# Designing a minibinder for a Pirellulaceae acetyltransferase

How does a small protein grip a surface made of short strands and loops? This site on a Pirellulaceae acetyltransferase mixes oily and aromatic side chains with backbone groups that need hydrogen bonds. A binder must cover the former without stranding the latter away from water.

The target sequence: MMARQHCHMVNTTEPRAAKLRCSILKELFGSGGDSVWLEPPFRCDNGTNIYLGEKVYFNFDCVILDVCEVRIGNKVFIAPGVHIYAATHPLDAN

The starting binder, 91 residues long: QKYYIFEAKGYKSTKYRLDKNIYLLLIYDKDGKVVSGAMQPSDEAESSEEVIKALERGIKEFEEKGDEYAKKIVEKMLKSFKEFIKKRFFQ

Predicted starting complex, target first:
Amino acid sequence: MMARQHCHMVNTTEPRAAKLRCSILKELFGSGGDSVWLEPPFRCDNGTNIYLGEKVYFNFDCVILDVCEVRIGNKVFIAPGVHIYAATHPLDAN
Amino acid sequence: QKYYIFEAKGYKSTKYRLDKNIYLLLIYDKDGKVVSGAMQPSDEAESSEEVIKALERGIKEFEEKGDEYAKKIVEKMLKSFKEFIKKRFFQ
């Protein structure tokens, strides 16, 4: 729920509203949102399963379905149109 | 040293060294298909020129190897990195 609203807010910001995007992204990611730079559009399932190092850059058209953890190191520059579906096959507890 | 690796459950990454301080990460899905890439310079300051030259070398190397998927990813990263520099400079 929160991730959908945060992504919508990020994706509807004015092109030059980088400070507004930063404040939204600070709440979206599990870590590293304080220093992330992200070019919209961006979509994710939870956001809180995405853990970023310092100064990570997301190009436009990135989609991360973070059903499972996604960890990105410091200063990683991510290519445009990256789609990461971090879902395991069902590991049914039973 | 800090980790420079992209990690996601269900994905594998192969680290390729483009320069002494610049790594290219190729990311494979669970089926072994290249689906993404990223680059990671070291914590030391890298000039934009050094990053550009390293990406250009990577394009040539993957072309020589016939790895079209890796070449295309690095080409996209080069184009986007140049745009990123322009945006950061001109805001």
């Amino acid at each position: 729920m929160m991730a959908r609203q945060h992504c919508h807010m990020v994706n509807t910001t004015e092109p030059r509203a980088a400070k507004l995007r930063c404040s939204i992204l600070k709440e979206l990611f599990g870590s590293g949102g304080d220093s992330v730079w992200l070019e919209p559009p961006f979509r994710c399932d939870n956001g809180t399963n995405i853990y970023l190092g310092e100064k990570v850059y997301f190009n436009f058209d990135c989609v991360i379905l973070d059903v499972c953890e996604v960890r990105i190191g410091n200063k990683v520059f991510i290519a445009p149109g990256v789609h990461i579906y971090a879902a395991t096959h069902p590991l049914d507890a039973n | 040293q800090k980790y420079y690796i992209f990690e996601a459950k269900g994905y594998k990454s192969t680290k390729y060294r483009l320069d002494k301080n610049i790594y290219l990460l190729l990311i494979y899905d669970k089926d072994g298909k290249v689906v993404s890439g990223a680059m990671q310079p070291s914590d030391e300051a890298e000039s934009s020129e050094e990053v550009i030259k390293a990406l250009e070398r990577g394009i040539k190397e993957f072309e020589e190897k016939g790895d079209e998927y890796a070449k295309k990813i690095v080409e996209k990263m080069l184009k986007s990195f140049k745009e990123f520099i322009k945006k950061r400079f001109f805001q």

All structures and binding effects here are computed, and only experiments could confirm them. Each mutant is built from, and compared with, the best design so far, called the template.

## 1. Gln40→Ser

The binder's Gln40, in its third strand, hydrogen-bonds to the backbone of target Asn74 and rests against Val76. Can serine do the same job?

The mutant is predicted to bind worse, and no reliable pose emerges. Serine is probably too short to make both contacts.

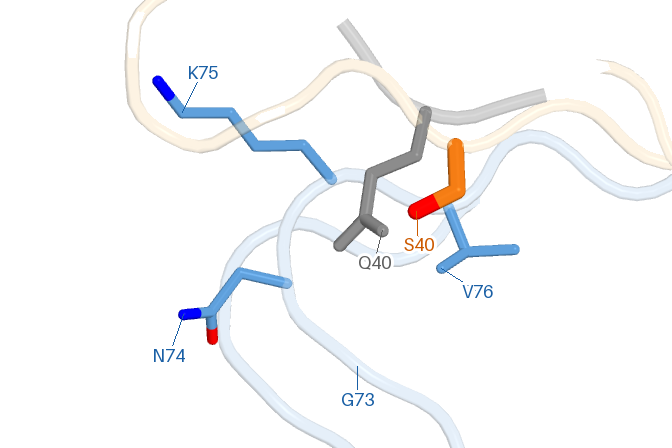
Gln40→Ser near target Asn74 and Val76, with the old side chain gray, the new one orange and target residues blue. Dashes in these pictures mark polar contacts in a single prediction; the description keeps to bonds found in a majority of the models.

## 2. Asp43→Glu

Binder loop residue Asp43 only grazes target Lys75. What does a longer acid do?

Computed binding hardly moves, so the template stays. Glutamate finds no lasting partner, and binder Ser36 loses touch with target Val82.

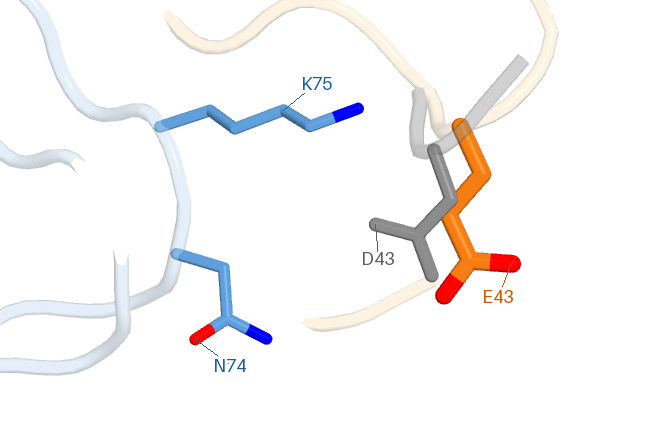
Asp43→Glu beside target Asn74 and Lys75.

## 3. Lys2→Glu

Lys2, in the binder's opening loop, has no stable target contact. Does reversing its charge matter?

Computed binding goes down, and the complex cannot be placed with confidence. The contacts offer no explanation.

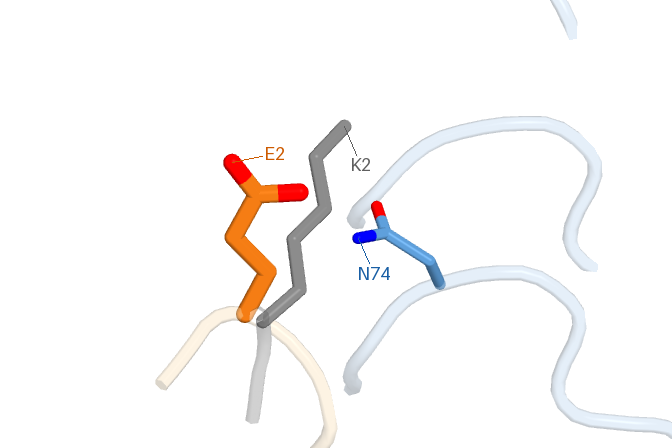
Lys2→Glu near target Asn74.

## 4. Lys76→Leu

On the binder's second helix, Lys76 brushes target Pro80. What if it becomes hydrophobic?

The mutant is predicted to bind about as well and is not kept. Leucine also just brushes Pro80, probably burying little, while binder Ser36 and Ser80 stop packing against target Val82 and Phe77, respectively.

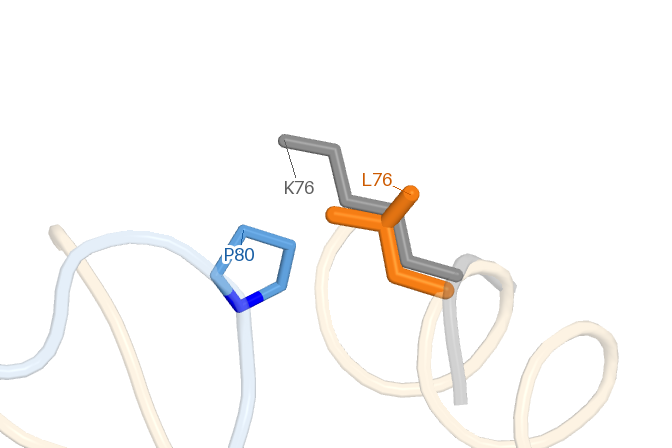
Lys76→Leu by target Pro80, with the old binder overlaid on the new pose.

## 5. Ala38→Val

Ala38, in the binder's third strand, lies against target Ile78. How does a branched side chain fare here?

It is predicted to bind worse, with no dependable pose. The neighboring binder residues hydrogen-bond to the target backbone, so extra bulk may push the chains apart.

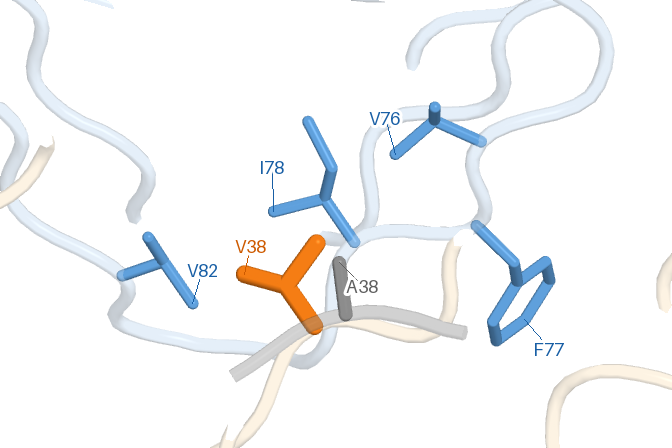
Ala38→Val among target Val76, Phe77, Ile78 and Val82.

## 6. Phe84→Met

From the binder's second helix, Phe84 meets target Tyr57 and Phe77. What happens when a flexible chain replaces its ring?

Computed binding goes up, and this mutant becomes the template. Methionine keeps both partners and may mold itself to their rings more easily.

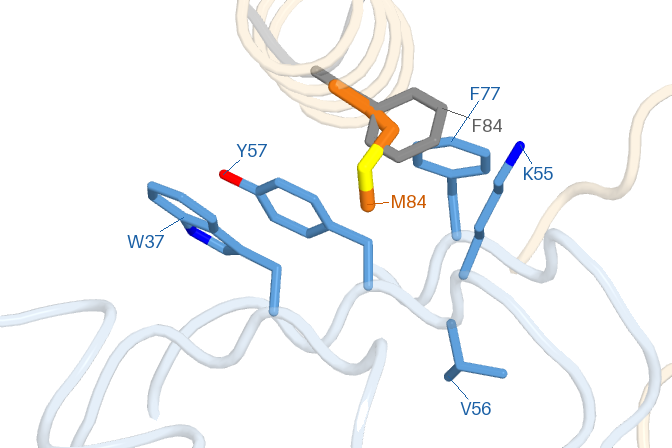
Phe84→Met near target Tyr57 and Phe77, with the old binder overlaid on the new pose.

## 7. Met39→Phe and Phe81→Tyr

Binder strand residue Met39 and helix residue Phe81 both touch target Phe77, and Met39 also pairs with its backbone. What comes of changing them together?

The double mutant is predicted to bind better, and both mutations carry forward. These contacts all persist. The rings may enclose Phe77 more snugly, but neither mutation can be credited alone.

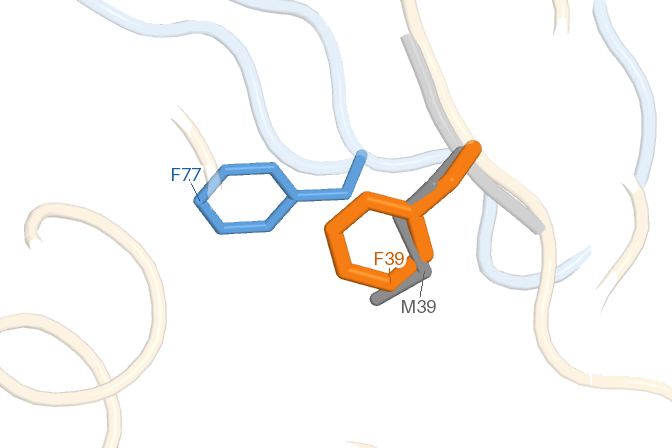
Met39→Phe, one of the two mutations, beside target Phe77.

## 8. Lys2→Trp

In the current template, binder Lys2 lightly touches target Arg71. How does a large aromatic ring behave there?

Computed binding goes down. The pose shifts, and tryptophan merely skims target Arg71, Val76 and Ile84, perhaps disturbing the fit for little return.

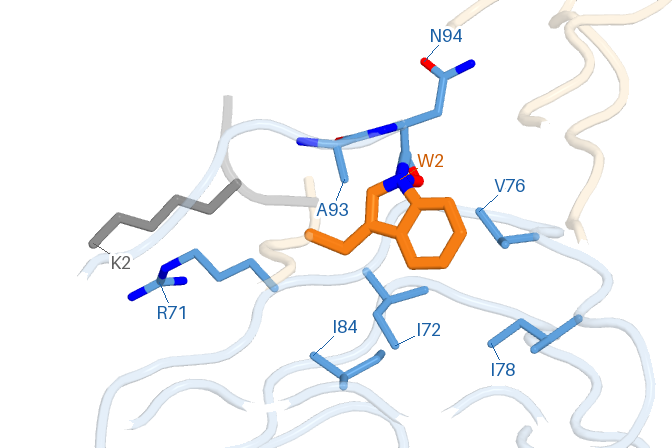
Lys2→Trp near target Arg71, Val76 and Ile84, with the old binder overlaid on the new pose.

## 9. Tyr3→Pro

Binder loop residue Tyr3 leans on target Arg71 and shares a backbone hydrogen bond with it. What does proline, with its constrained backbone, change?

Predicted binding stays about level, and the template stands. Proline makes no lasting target contact, and binder Gln91 leaves target Trp37. These contacts appear dispensable.

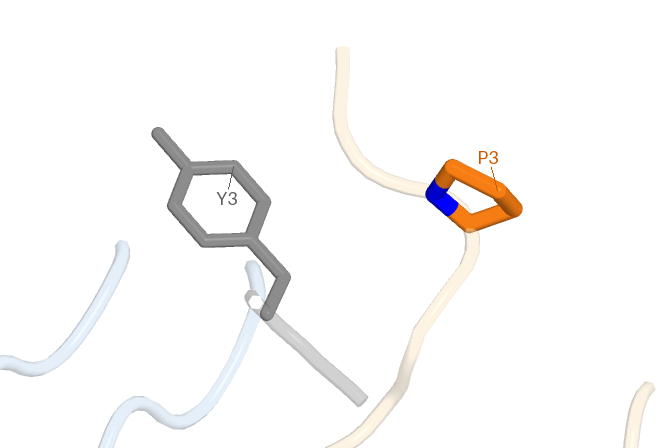
Tyr3→Pro, with the old binder overlaid on the new pose and no target residue close enough to draw.

## 10. Phe89→Ile

Phe89, in the binder's tail, has no consistent target partner. Does swapping it for isoleucine make a difference?

This mutant is predicted to bind far better and becomes the template. Ile89 packs against target Trp37, and binder Phe90 now reaches Trp37, Lys55 and Val56. Binder Arg88 and Gln91 give up Trp37, and Lys87 loses its salt bridge to target Glu39. The tail seems to rearrange, trading polar residues for hydrophobic ones at the interface.

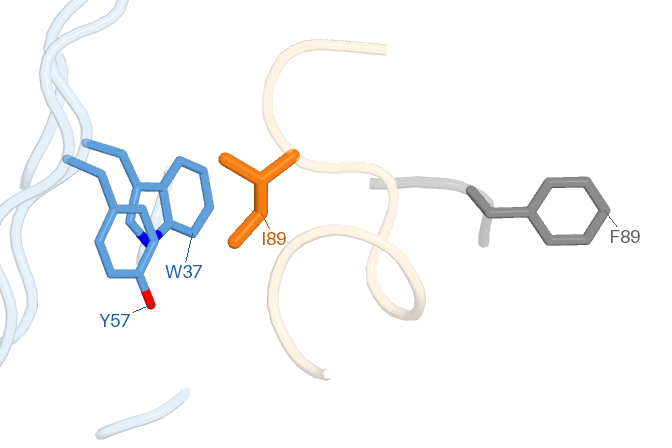
Phe89→Ile by target Trp37 and Tyr57, with the old binder overlaid on the new pose.

## 11. Ala38→Arg

Binder Ala38 still sits on target Ile78. What follows if it becomes long and positively charged?

Computed binding goes down sharply, leaving no trustworthy pose. As with valine, crowding is the likely cause, and burying a charge could add to the cost.

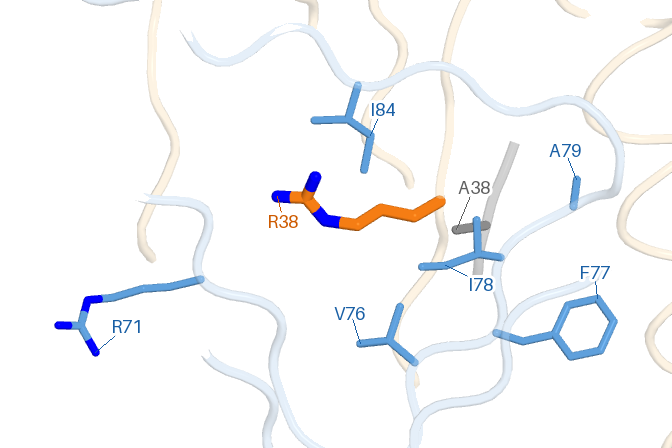
Ala38→Arg near target Val76, Phe77, Ile78 and Ala79.

## 12. Tyr81→Leu

The binder's Tyr81 rests against target Phe77. Can an aliphatic side chain stand in for it?

The mutant is predicted to bind far worse. Leucine still touches Phe77, but binder Phe6 loses target Val82, and binder Phe90 loses Trp37 and Lys55. A ring here may help seat the whole binder.

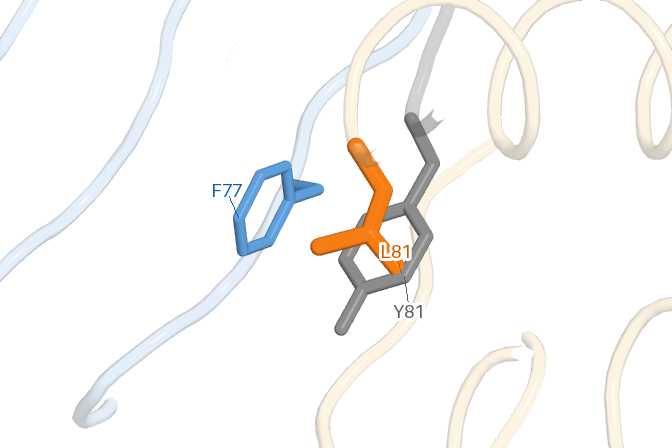
Tyr81→Leu beside target Phe77.

## 13. Ser80→Thr

Ser80, on the binder's second helix, hydrogen-bonds to target Asn59 and touches Phe77. What does one more methyl group do?

Computed binding goes down steeply. Threonine packs against target Tyr57 and Phe77, but the Asn59 bond disappears, along with the same Phe6 and Phe90 contacts as in the previous mutant. The methyl probably forces the hydroxyl out of position.

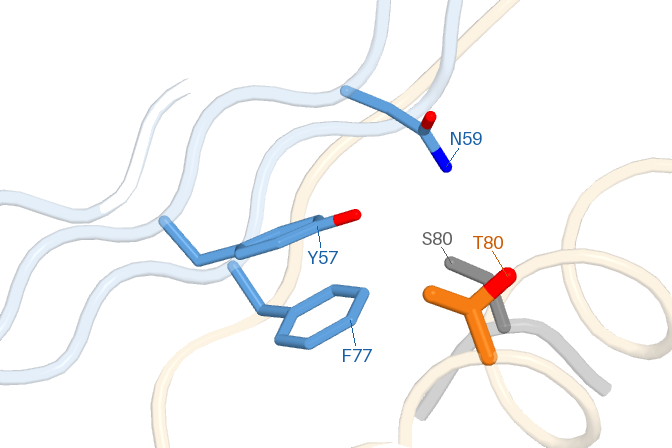
Ser80→Thr among target Tyr57, Asn59 and Phe77.

## 14. Ala38→Lys

Lysine is unbranched and has a smaller tip than arginine. How does it fare in place of binder Ala38, against target Ile78?

It is predicted to bind far worse, again without a credible pose. Valine, arginine and lysine together suggest there is little room beyond alanine's methyl group.

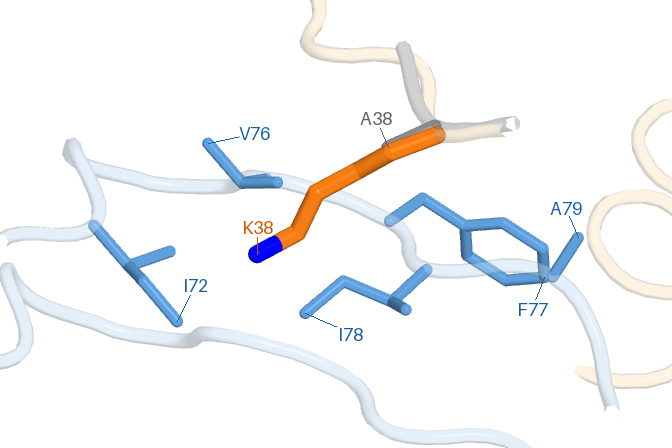
Ala38→Lys near target Val76, Phe77 and Ile78, with the mutant overlaid on the earlier design's pose.

## 15. Phe6→Ile

Binder loop residue Phe6 covers target Ile72, Val82 and Ile84. How does a smaller, branched hydrophobe compare?

Computed binding goes up, and the mutant takes over as the template. Isoleucine keeps Ile72 and Ile84 but not Val82. Its shape may suit this aliphatic patch better than a flat ring, even though it touches less.

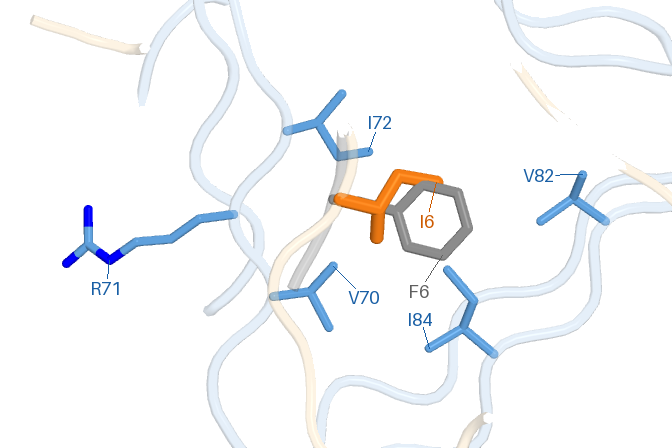
Phe6→Ile near target Ile72, Val82 and Ile84.

## 16. Glu7→Arg

Binder loop residue Glu7 forms a backbone hydrogen bond with target Arg71. Does the sign of its charge count?

Predicted binding is essentially unchanged, so Glu7 stays. Arginine keeps the bond, which may be why the side chain matters little.

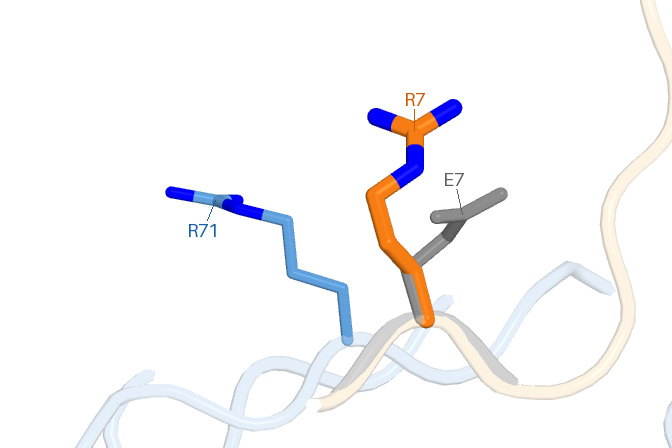
Glu7→Arg beside target Arg71.

## 17. Lys2→Val

Binder Lys2 has no firm target contact in this template. What about a small hydrophobe there?

The mutant is predicted to bind worse. Valine finds no steady partner either, and binder Ser36 slips off target Val82. Glutamate, tryptophan and valine all remove a positive charge, which might matter, but the contacts do not settle it.

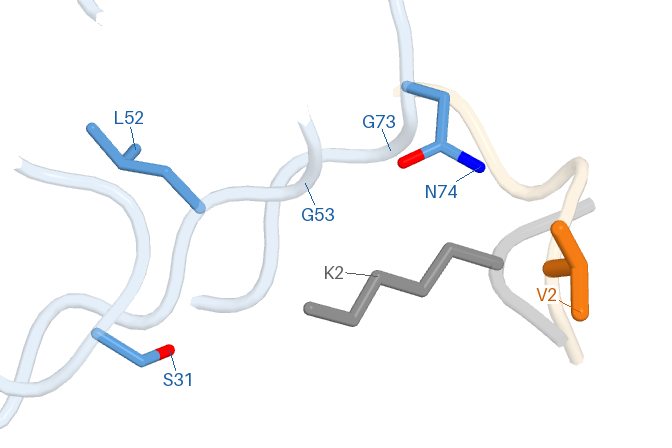
Lys2→Val near target Gly73 and Asn74.

## 18. Met77→Leu

Met77, on the binder's second helix, contacts target Phe77 and Ala79. How does leucine compare?

Computed binding holds about steady, and the template is retained. Leucine keeps both partners, suggesting that either hydrophobe fills this space.

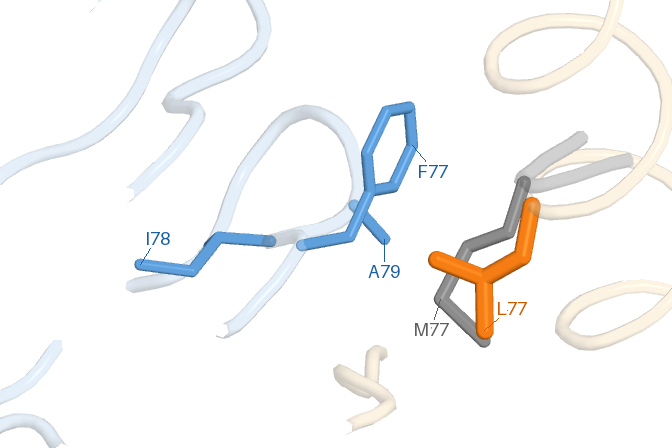
Met77→Leu by target Phe77 and Ala79.

## 19. Lys87→Arg

Further along that helix, binder Lys87 now makes only glancing contact with target Glu39. What does arginine change?

The mutant is predicted to bind much the same and is not adopted. Arginine does form a salt bridge with Glu39, but competition from water may cancel the benefit.

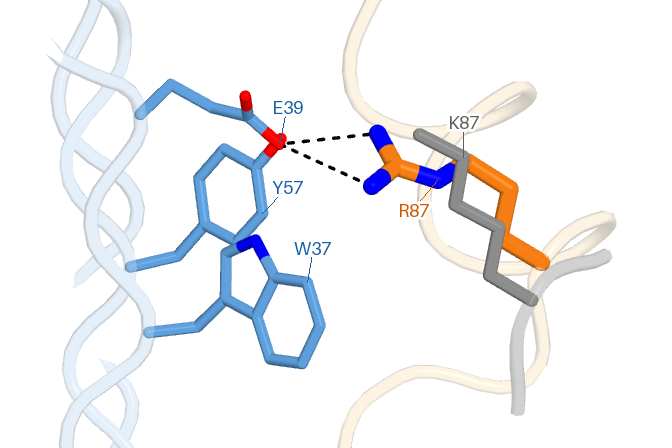
Lys87→Arg near target Trp37, Glu39 and Tyr57.

## The resulting design

The best design is mutant 15, which carries Phe6→Ile, Met39→Phe, Phe81→Tyr, Phe84→Met and Phe89→Ile. It is predicted to bind far better than the starting binder, with a confidently modelled interface.

Its sequence: QKYYIIEAKGYKSTKYRLDKNIYLLLIYDKDGKVVSGAFQPSDEAESSEEVIKALERGIKEFEEKGDEYAKKIVEKMLKSYKEMIKKRIFQ

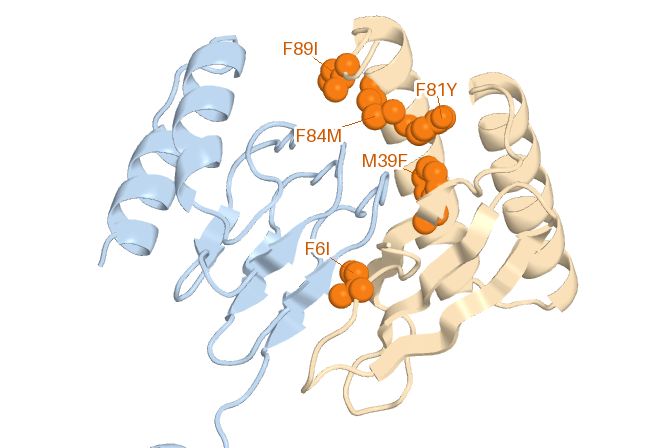
The final complex, with the target pale blue, the binder pale orange and side chains that differ from the start shown as orange spheres.

## What this target wants

The predictions favor a binder strand that pairs closely with the target backbone, through Gly37 to target Ala79 and Phe39 to target Phe77. Between them, binder position 38 should stay as small as alanine, while glutamine at 40 has the reach for target Asn74 and Val76.

Around target Phe77, they favor a hydrophobic cluster from the binder: Phe39 together with an aromatic ring at 81, methionine at 84, and methionine or leucine at 77. Binder Ser80 adds a small hydroxyl-bearing side chain for target Asn59. On the flanks, binder Ile6 suits target Ile72 and Ile84, while Ile89 and Phe90 cover target Trp37, the arrangement that accompanies the largest computed gain.

In the binder, the predictions argue against bulk at 38, serine at 40, threonine at 80, leucine at 81 and, for unclear reasons, replacing Lys2. Adjusting charged side chains at 7, 43, 76 or 87 makes little computed difference, so the fit of the hydrophobic side chains appears to deserve attention first.